Lessons from mutating a minibinder against PrsL

The target is PrsL from Streptomyces, possibly a single domain of it: MRIADARHFATEYLARSQRGRRSPLPESASEAVHLVVSELITNSVKYGADPIELTLSLADDTVTVTVRDGDTTLPAPKPADPARVGQHGLEIVAALSQAVDVRREPSGKRITARIALD

The starting design is a 69-residue minibinder: MKRRTYTLSLFSKSIYEVKLTLFKDGSMIVSAYDKDGNLLASVEIDEDGNVSFDIFDEDDPIDYEVRPN

Predicted complex (target, then binder):
Amino acid sequence: MRIADARHFATEYLARSQRGRRSPLPESASEAVHLVVSELITNSVKYGADPIELTLSLADDTVTVTVRDGDTTLPAPKPADPARVGQHGLEIVAALSQAVDVRREPSGKRITARIALD
Amino acid sequence: MKRRTYTLSLFSKSIYEVKLTLFKDGSMIVSAYDKDGNLLASVEIDEDGNVSFDIFDEDDPIDYEVRPN
């Protein structure tokens, strides 16, 4: 439910962003944005706390996706355990993004992914 | 009673950043901002499905699209 709402929100934003462009947004970039949104919102739904905020912006061929939630616990440190299933969401986000920033805030945490449109 | 799903579309030339806030009770807020961080519009949907609109930028129309599911 909330993940689907977030994906539809991203779809509408990308469609709006196409209006002023001389060329379409690359399909690979649109797919990356949808995947990043899905993974970050899933993380907040499963491991975070309400409210969950999704912020989207587009500038200079970069889409910035930011998800905030009310849980100040940052994602687990890197020592990846290949035997653990279902802990690959941030790895997926990192693979699709030029940059990923994870930051504690007074009331929760913020994860920001910057996705190149090229 | 029919259950309705709404799709909301915000369109304005000034919109730079959009925010979706999701609450556990199923309510949500959609907010739109310009590049200077000024709030241009917000749409609130409460847990009962009641929709409230505030529009703050008179020079840029913001489209609303309401679709029953």

All structures and effects on binding here are a model's predictions, and none has been measured.

The first step, K2P, is predicted to leave binding about the same. Neither lysine nor proline makes steady contact with the target from this loop position, although binder T7 gains packing against target E12. The starting design remains the reference, the best design so far, on which each step is built.

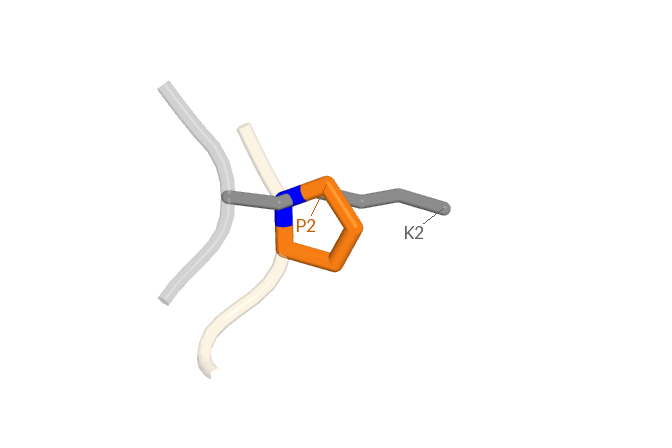
K2P, with no target residue near enough to draw; close-ups show old side chains in gray, new ones in orange and target residues in blue. These views use one predicted model apiece and draw its polar contacts as dashes; the text counts only contacts that most of the models share.

Step 2 combines E17N, K19Y and L20V, and is predicted to weaken binding greatly. All three lie in the binder's second strand. In the reference, E17 rests on target T55 and S57, and K19 on target E53, while L20 packs against A6 and F9 of a target helix and pairs its backbone with target L54. The variant cannot be placed reliably on the target, so its contacts are unknown and no single mutation can be blamed. It is dropped.

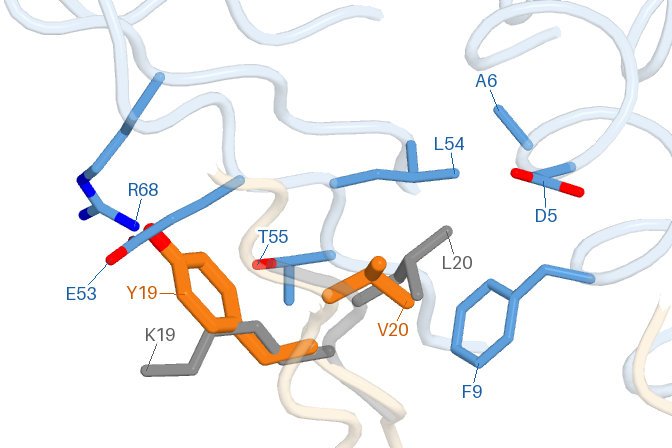
L20V and K19Y laid onto the reference pose, near target A6, F9, E53, L54 and T55.

With F11W, I15T and L20I, step 3 is also predicted to bind much worse. Binder F11 had packed on target R19, and I15 on target R16. Again no dependable pose emerges. Position 20 is common to this step and the previous one, which makes it a suspect, but the accompanying mutations could also be responsible.

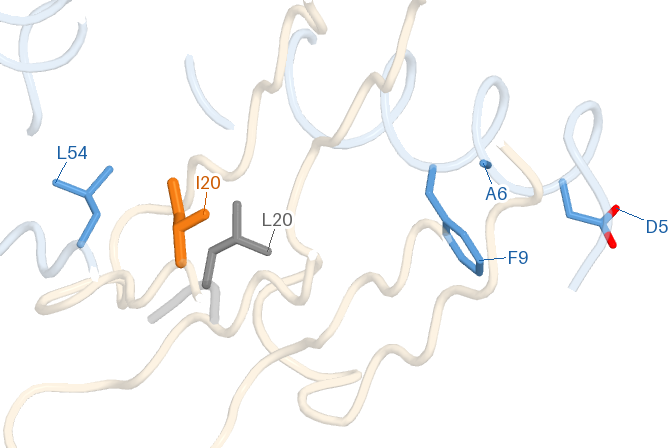
L20I beside target D5, A6, F9 and L54.

Step 4, L22I, is predicted to diminish binding sharply. Near the end of the second strand, binder L22 packs on target R2 and hydrogen-bonds through its backbone to target I52. With isoleucine, the binding mode becomes uncertain. The two residues are isomers, but isoleucine branches at the beta carbon, right beside the backbone, so shape probably matters here beyond hydrophobicity. Leucine stays.

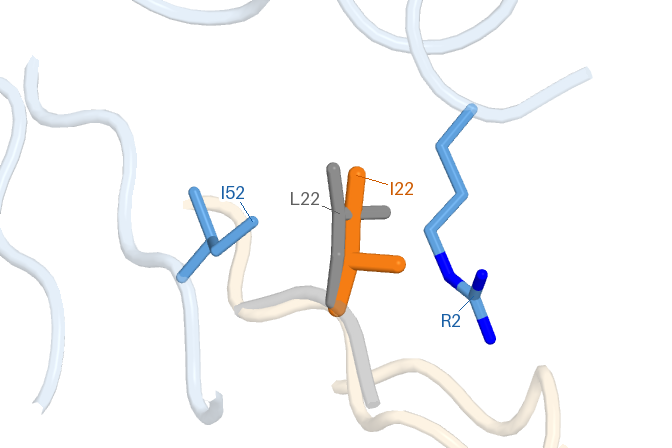
L22I with target R2 and I52.

Step 5 makes K13Q, Y16D and E17V, and the design is predicted to bind worse. Binder Y16 had packed on target S57 and A59, with a backbone hydrogen bond to target Y13; the small, charged aspartate only grazes that region. V17 keeps target S57 but loses T55, and Q13 gives up a faint contact with target R16. Binder L20 and M28 gain packing on target L54 and D5, respectively. Losing the aromatic ring is a plausible cost, though it is not tested alone, and the set is discarded.

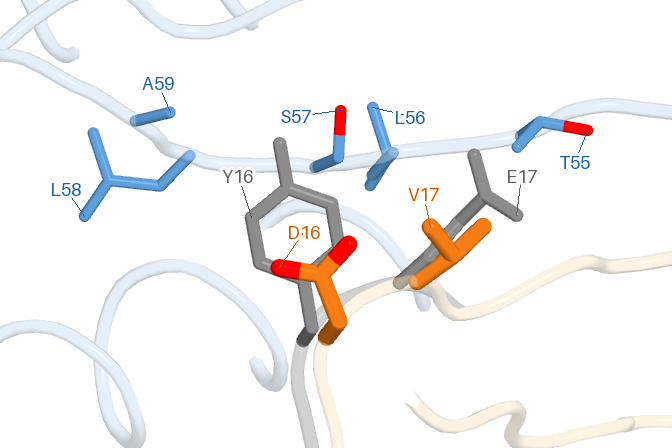
Y16D and E17V along target T55, L56, S57, L58 and A59.

S12A, in step 6, makes no appreciable difference to predicted binding. This binder loop residue hydrogen-bonds to target R16 through its backbone, which alanine does equally well. The serine hydroxyl seems dispensable, and the reference is unchanged.

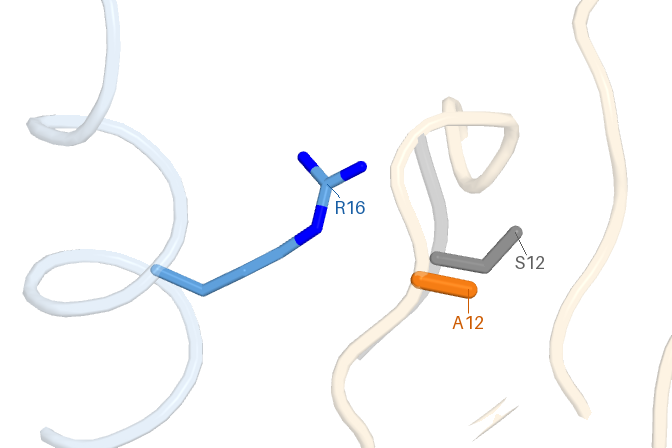
S12A next to target R16.

Step 7 is L8I, which is predicted to strengthen binding. In the binder's first strand, leucine only brushes target E12, and isoleucine only brushes F9 and E12. The larger changes are nearby: binder T5 now packs on target D5, the backbone of Y6 hydrogen-bonds to that same aspartate, and T7 packs on target E12, while binder V18 loses packing on target L56. Beta-branched residues favor strands, so isoleucine may help settle this segment against the target helix. The variant becomes the reference.

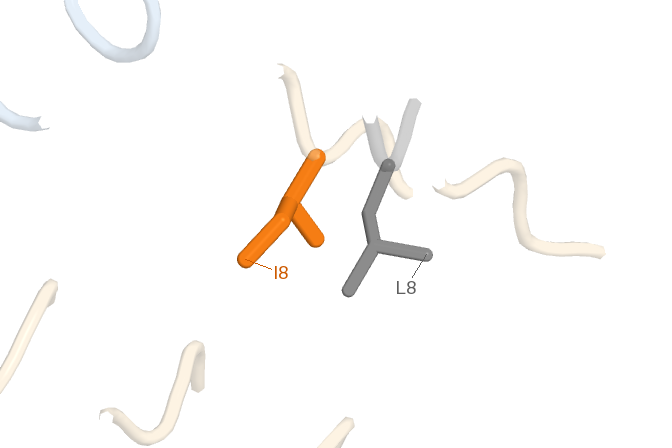
L8I, with no target residue close enough to show.

In step 8, R3N, L20I and N69S together are predicted to weaken binding severely. Binder R3 had hardly touched target M1, whereas the terminal N69 had both packed against and hydrogen-bonded to target H8. No trustworthy pose remains to inspect. Suspicion of position 20 grows, but the change at N69 offers another explanation.

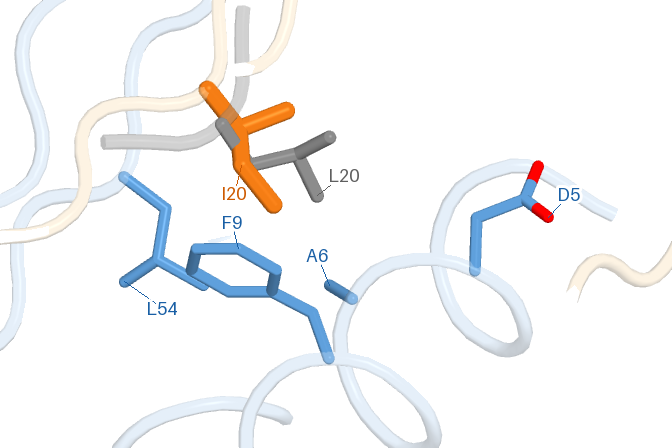
L20I laid onto the reference pose, among target D5, A6, F9 and L54.

Step 9 introduces K19P and is predicted to bind far worse. Proline still touches target E53, but the binder shifts, T5 leaves target D5, and Y16 leaves target S57 and A59. Proline lacks an amide hydrogen and restricts the backbone, so it probably distorts the strand that pairs with the target. It also removes a positive charge beside the acidic E53. Lysine is retained.

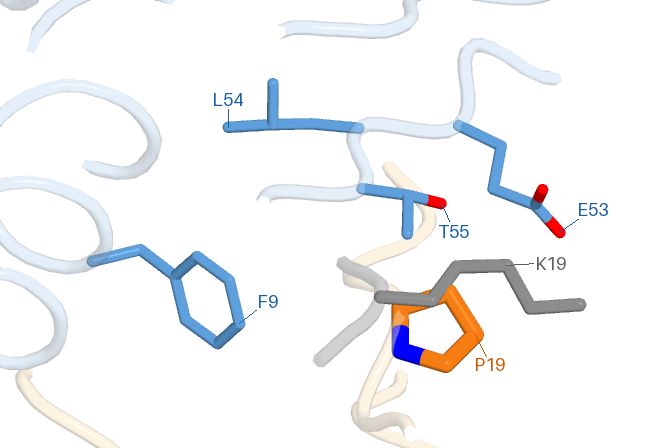
K19P with target F9, E53, L54 and T55.

T5F, I8L and V18I make up step 10, for which binding is predicted to diminish greatly. Binder T5 had lain against target M1, A4 and D5; phenylalanine sits on target H8 instead. I18 preserves valine's packing on target F9 and Y13 and its backbone pairing with L56. I8L reverses step 7, and the contacts gained then by binder Y6 and T7 disappear, as does the packing of N69 on target H8. The damage appears to center on the first strand and its preceding loop, although the mutations cannot be separated. None is kept.

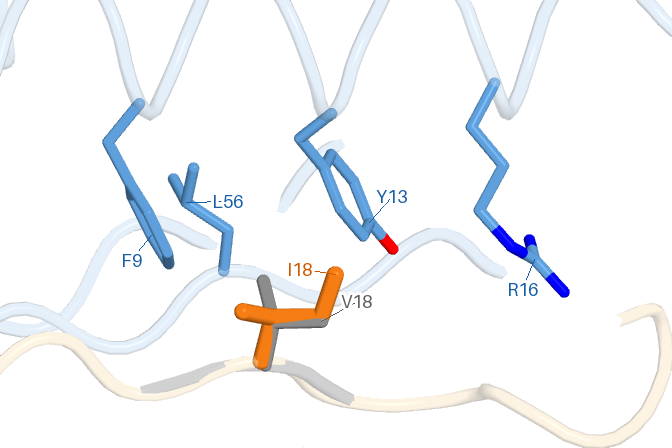
V18I near target F9, Y13, R16 and L56.

Step 11, E17P, is predicted to weaken binding by a wide margin. Proline keeps the contact with target S57 but loses T55, and binder residues 5 to 7 lose their contacts with target D5 and E12. As at position 19, a proline in the pairing strand seems to disturb the fit well beyond its own site.

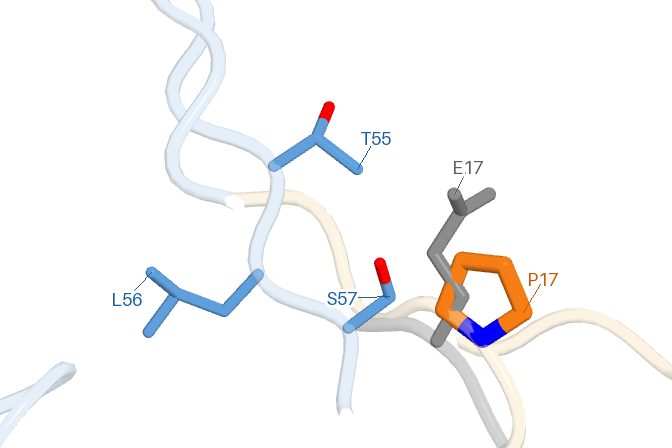
E17P beside target T55, L56 and S57.

The R4E variant of step 12 is predicted to bind worse. Neither residue touches the target steadily from this binder loop, and the only loss is distant, between binder Y16 and target A59. The contacts do not explain the result, and arginine stays.

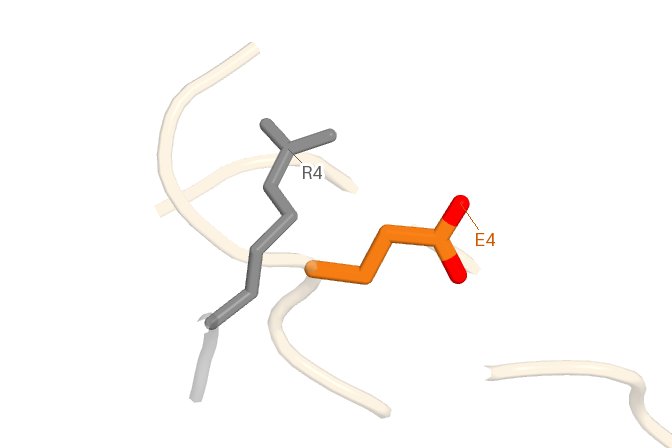
R4E, with the old binder laid onto the new pose and no target residue within drawing range.

Step 13 tries L10Y, which is predicted to diminish binding. Binder L10, in the first strand, lightly touches target R16, and tyrosine makes no lasting contact. Binder V18 regains target L56, but residues 5 to 7 again come away from target D5 and E12. The bulkier ring may unsettle the first strand, and it is not adopted.

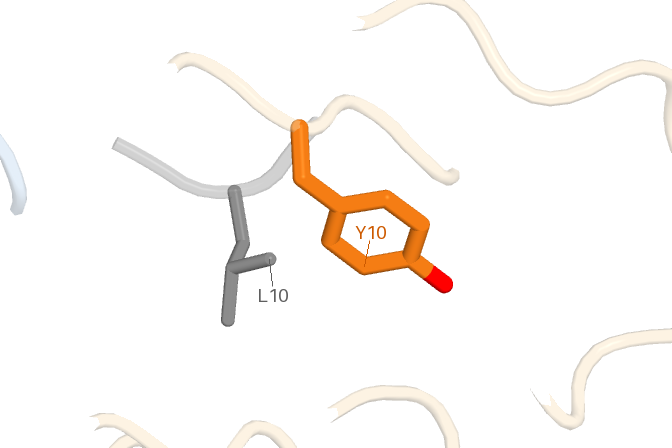
L10Y, with no target residue near enough to appear.

L22H, in step 14, is predicted to weaken binding. Histidine keeps the backbone pairing with target I52 and trades packing on target R2 for packing on M1, with hydrogen bonds to the M1 backbone and to D50. Elsewhere, binder L20 loses target A6, T5 gains target R2, and K19 gains target T55 but approaches the like-charged target R68. New hydrogen bonds need not pay, since polar groups must shed water to form them; this site may prefer a nonpolar side chain. The reference stands.

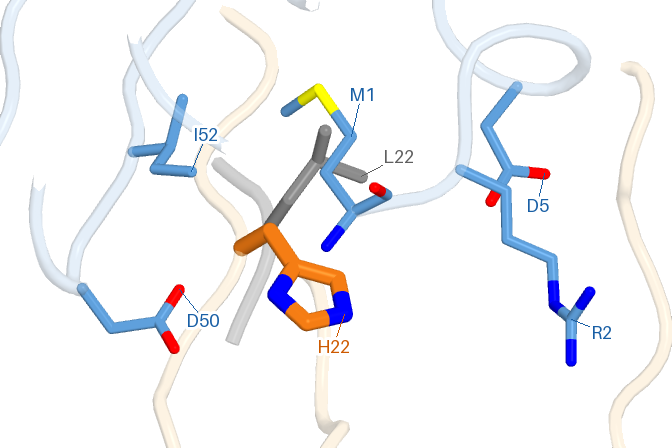
L22H among target M1, R2, D5, D50 and I52.

Step 15 makes L20I alone, and the design is predicted to bind much worse. Where leucine had packed on target A6 and F9 and paired with L54, isoleucine leaves no credible pose. This mutation therefore suffices for a loss like those of steps 3 and 8, without clearing its companions there. Leucine, branching farther from the backbone, presumably fits against the helix in a way that a beta-branched residue cannot.

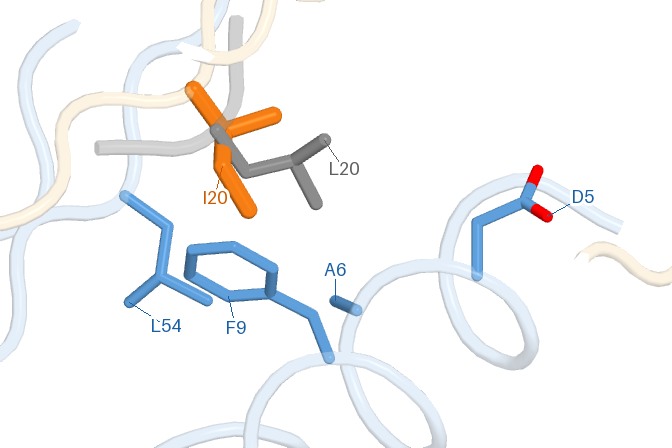
L20I alone, laid onto the reference pose by target D5, A6, F9 and L54.

In step 16, M1P is predicted to boost binding. The binder's first residue has no steady target contact before or after, so the interface offers no explanation. The proline is carried into the new reference.

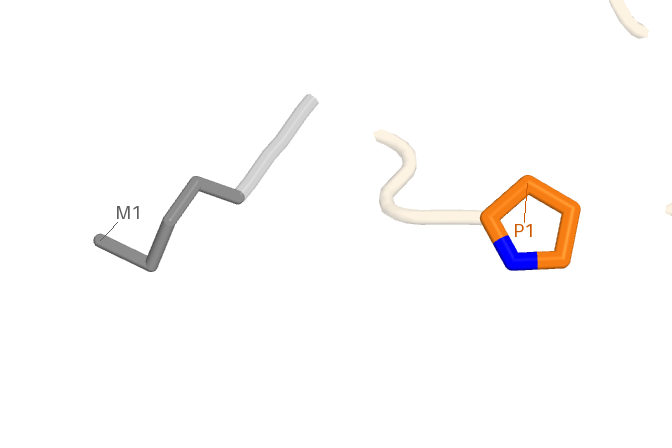
M1P, with the old binder laid onto the new pose and no target residue close enough to draw.

Step 17 brings T5N, S9D and L20V, and binding is predicted to weaken drastically. Binder T5 had packed on target M1, A4 and D5, and S9 had hydrogen-bonded to target E12; the variant's placement is unreliable. Aspartate could repel E12, and valine at position 20 is beta-branched like isoleucine, but neither is tested alone. The set is dropped.

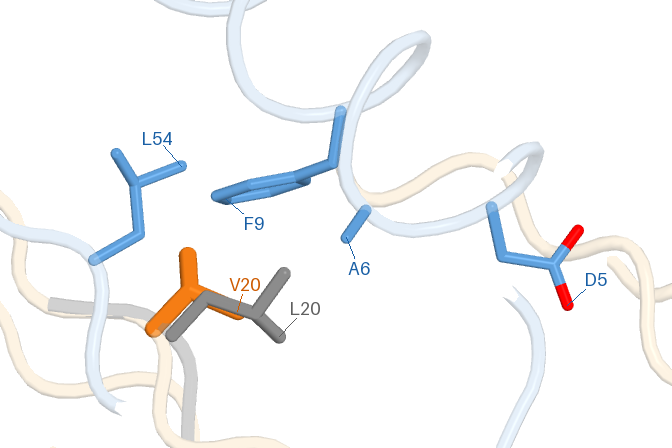
L20V near target D5, A6, F9 and L54.

Step 18 combines S9A, K19R and L22F, and is predicted to bind better. Binder A9 packs on target E12 in place of serine's hydrogen bond, and R19 keeps a positive side chain against target E53. F22 retains the packing on target R2 and the backbone pairing with I52, and adds packing on D5 and I52. Binder V18 regains target L56 and the F23 backbone hydrogen-bonds to target R2, while binder T21 loses target E53. A nonpolar ring without beta branching may fill the site at 22 more fully, but the credit belongs to the set, which is kept.

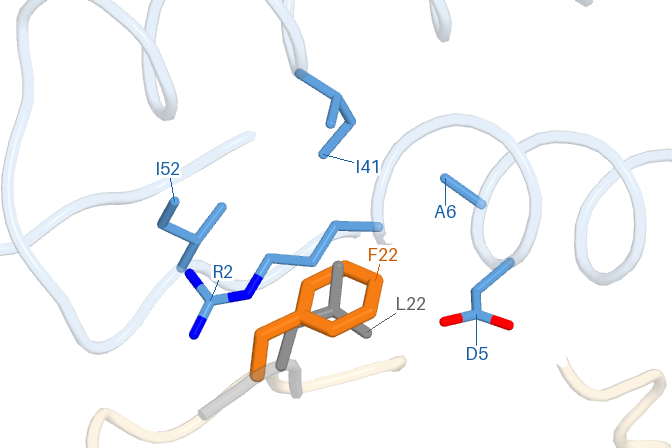
L22F among target R2, D5, A6, I41 and I52.

This variant, carrying M1P, L8I, S9A, K19R and L22F, is the best overall. It has a confidently modelled interface and is predicted to bind far better than the start: PKRRTYTIALFSKSIYEVRLTFFKDGSMIVSAYDKDGNLLASVEIDEDGNVSFDIFDEDDPIDYEVRPN

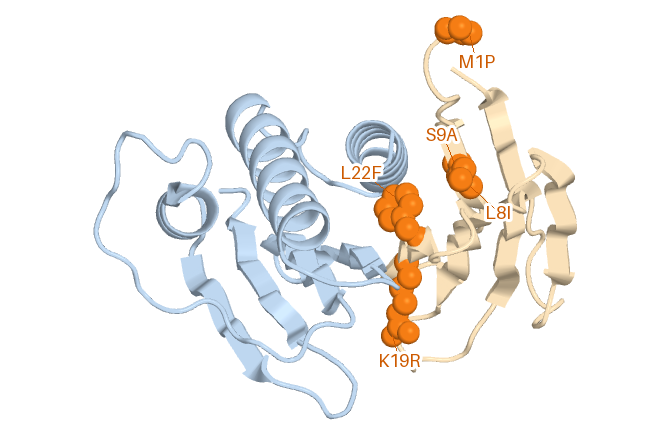
The final complex, with the target in pale blue, the binder in pale orange and side chains that differ from the start as orange spheres.

The predictions favor a binder that extends the target's sheet, with the backbones of binder positions 18, 20 and 22 paired to target L56, L54 and I52. Their side chains should be nonpolar and face the target helix: valine at 18 against F9 and Y13, leucine at 20 against F9, and phenylalanine or leucine at 22 near R2. The favored design also has tyrosine at binder position 16 over target S57 and A59, and a positive residue at 19 beside target E53.

A second patch lays binder residues 5 to 9 along target D5, H8 and E12, apparently helped by isoleucine at 8, with binder R67 forming a salt bridge to E12. The predictions argue against proline at binder positions 17 and 19, isoleucine and probably valine at 20, isoleucine or histidine at 22, tyrosine at 10 and glutamate at 4.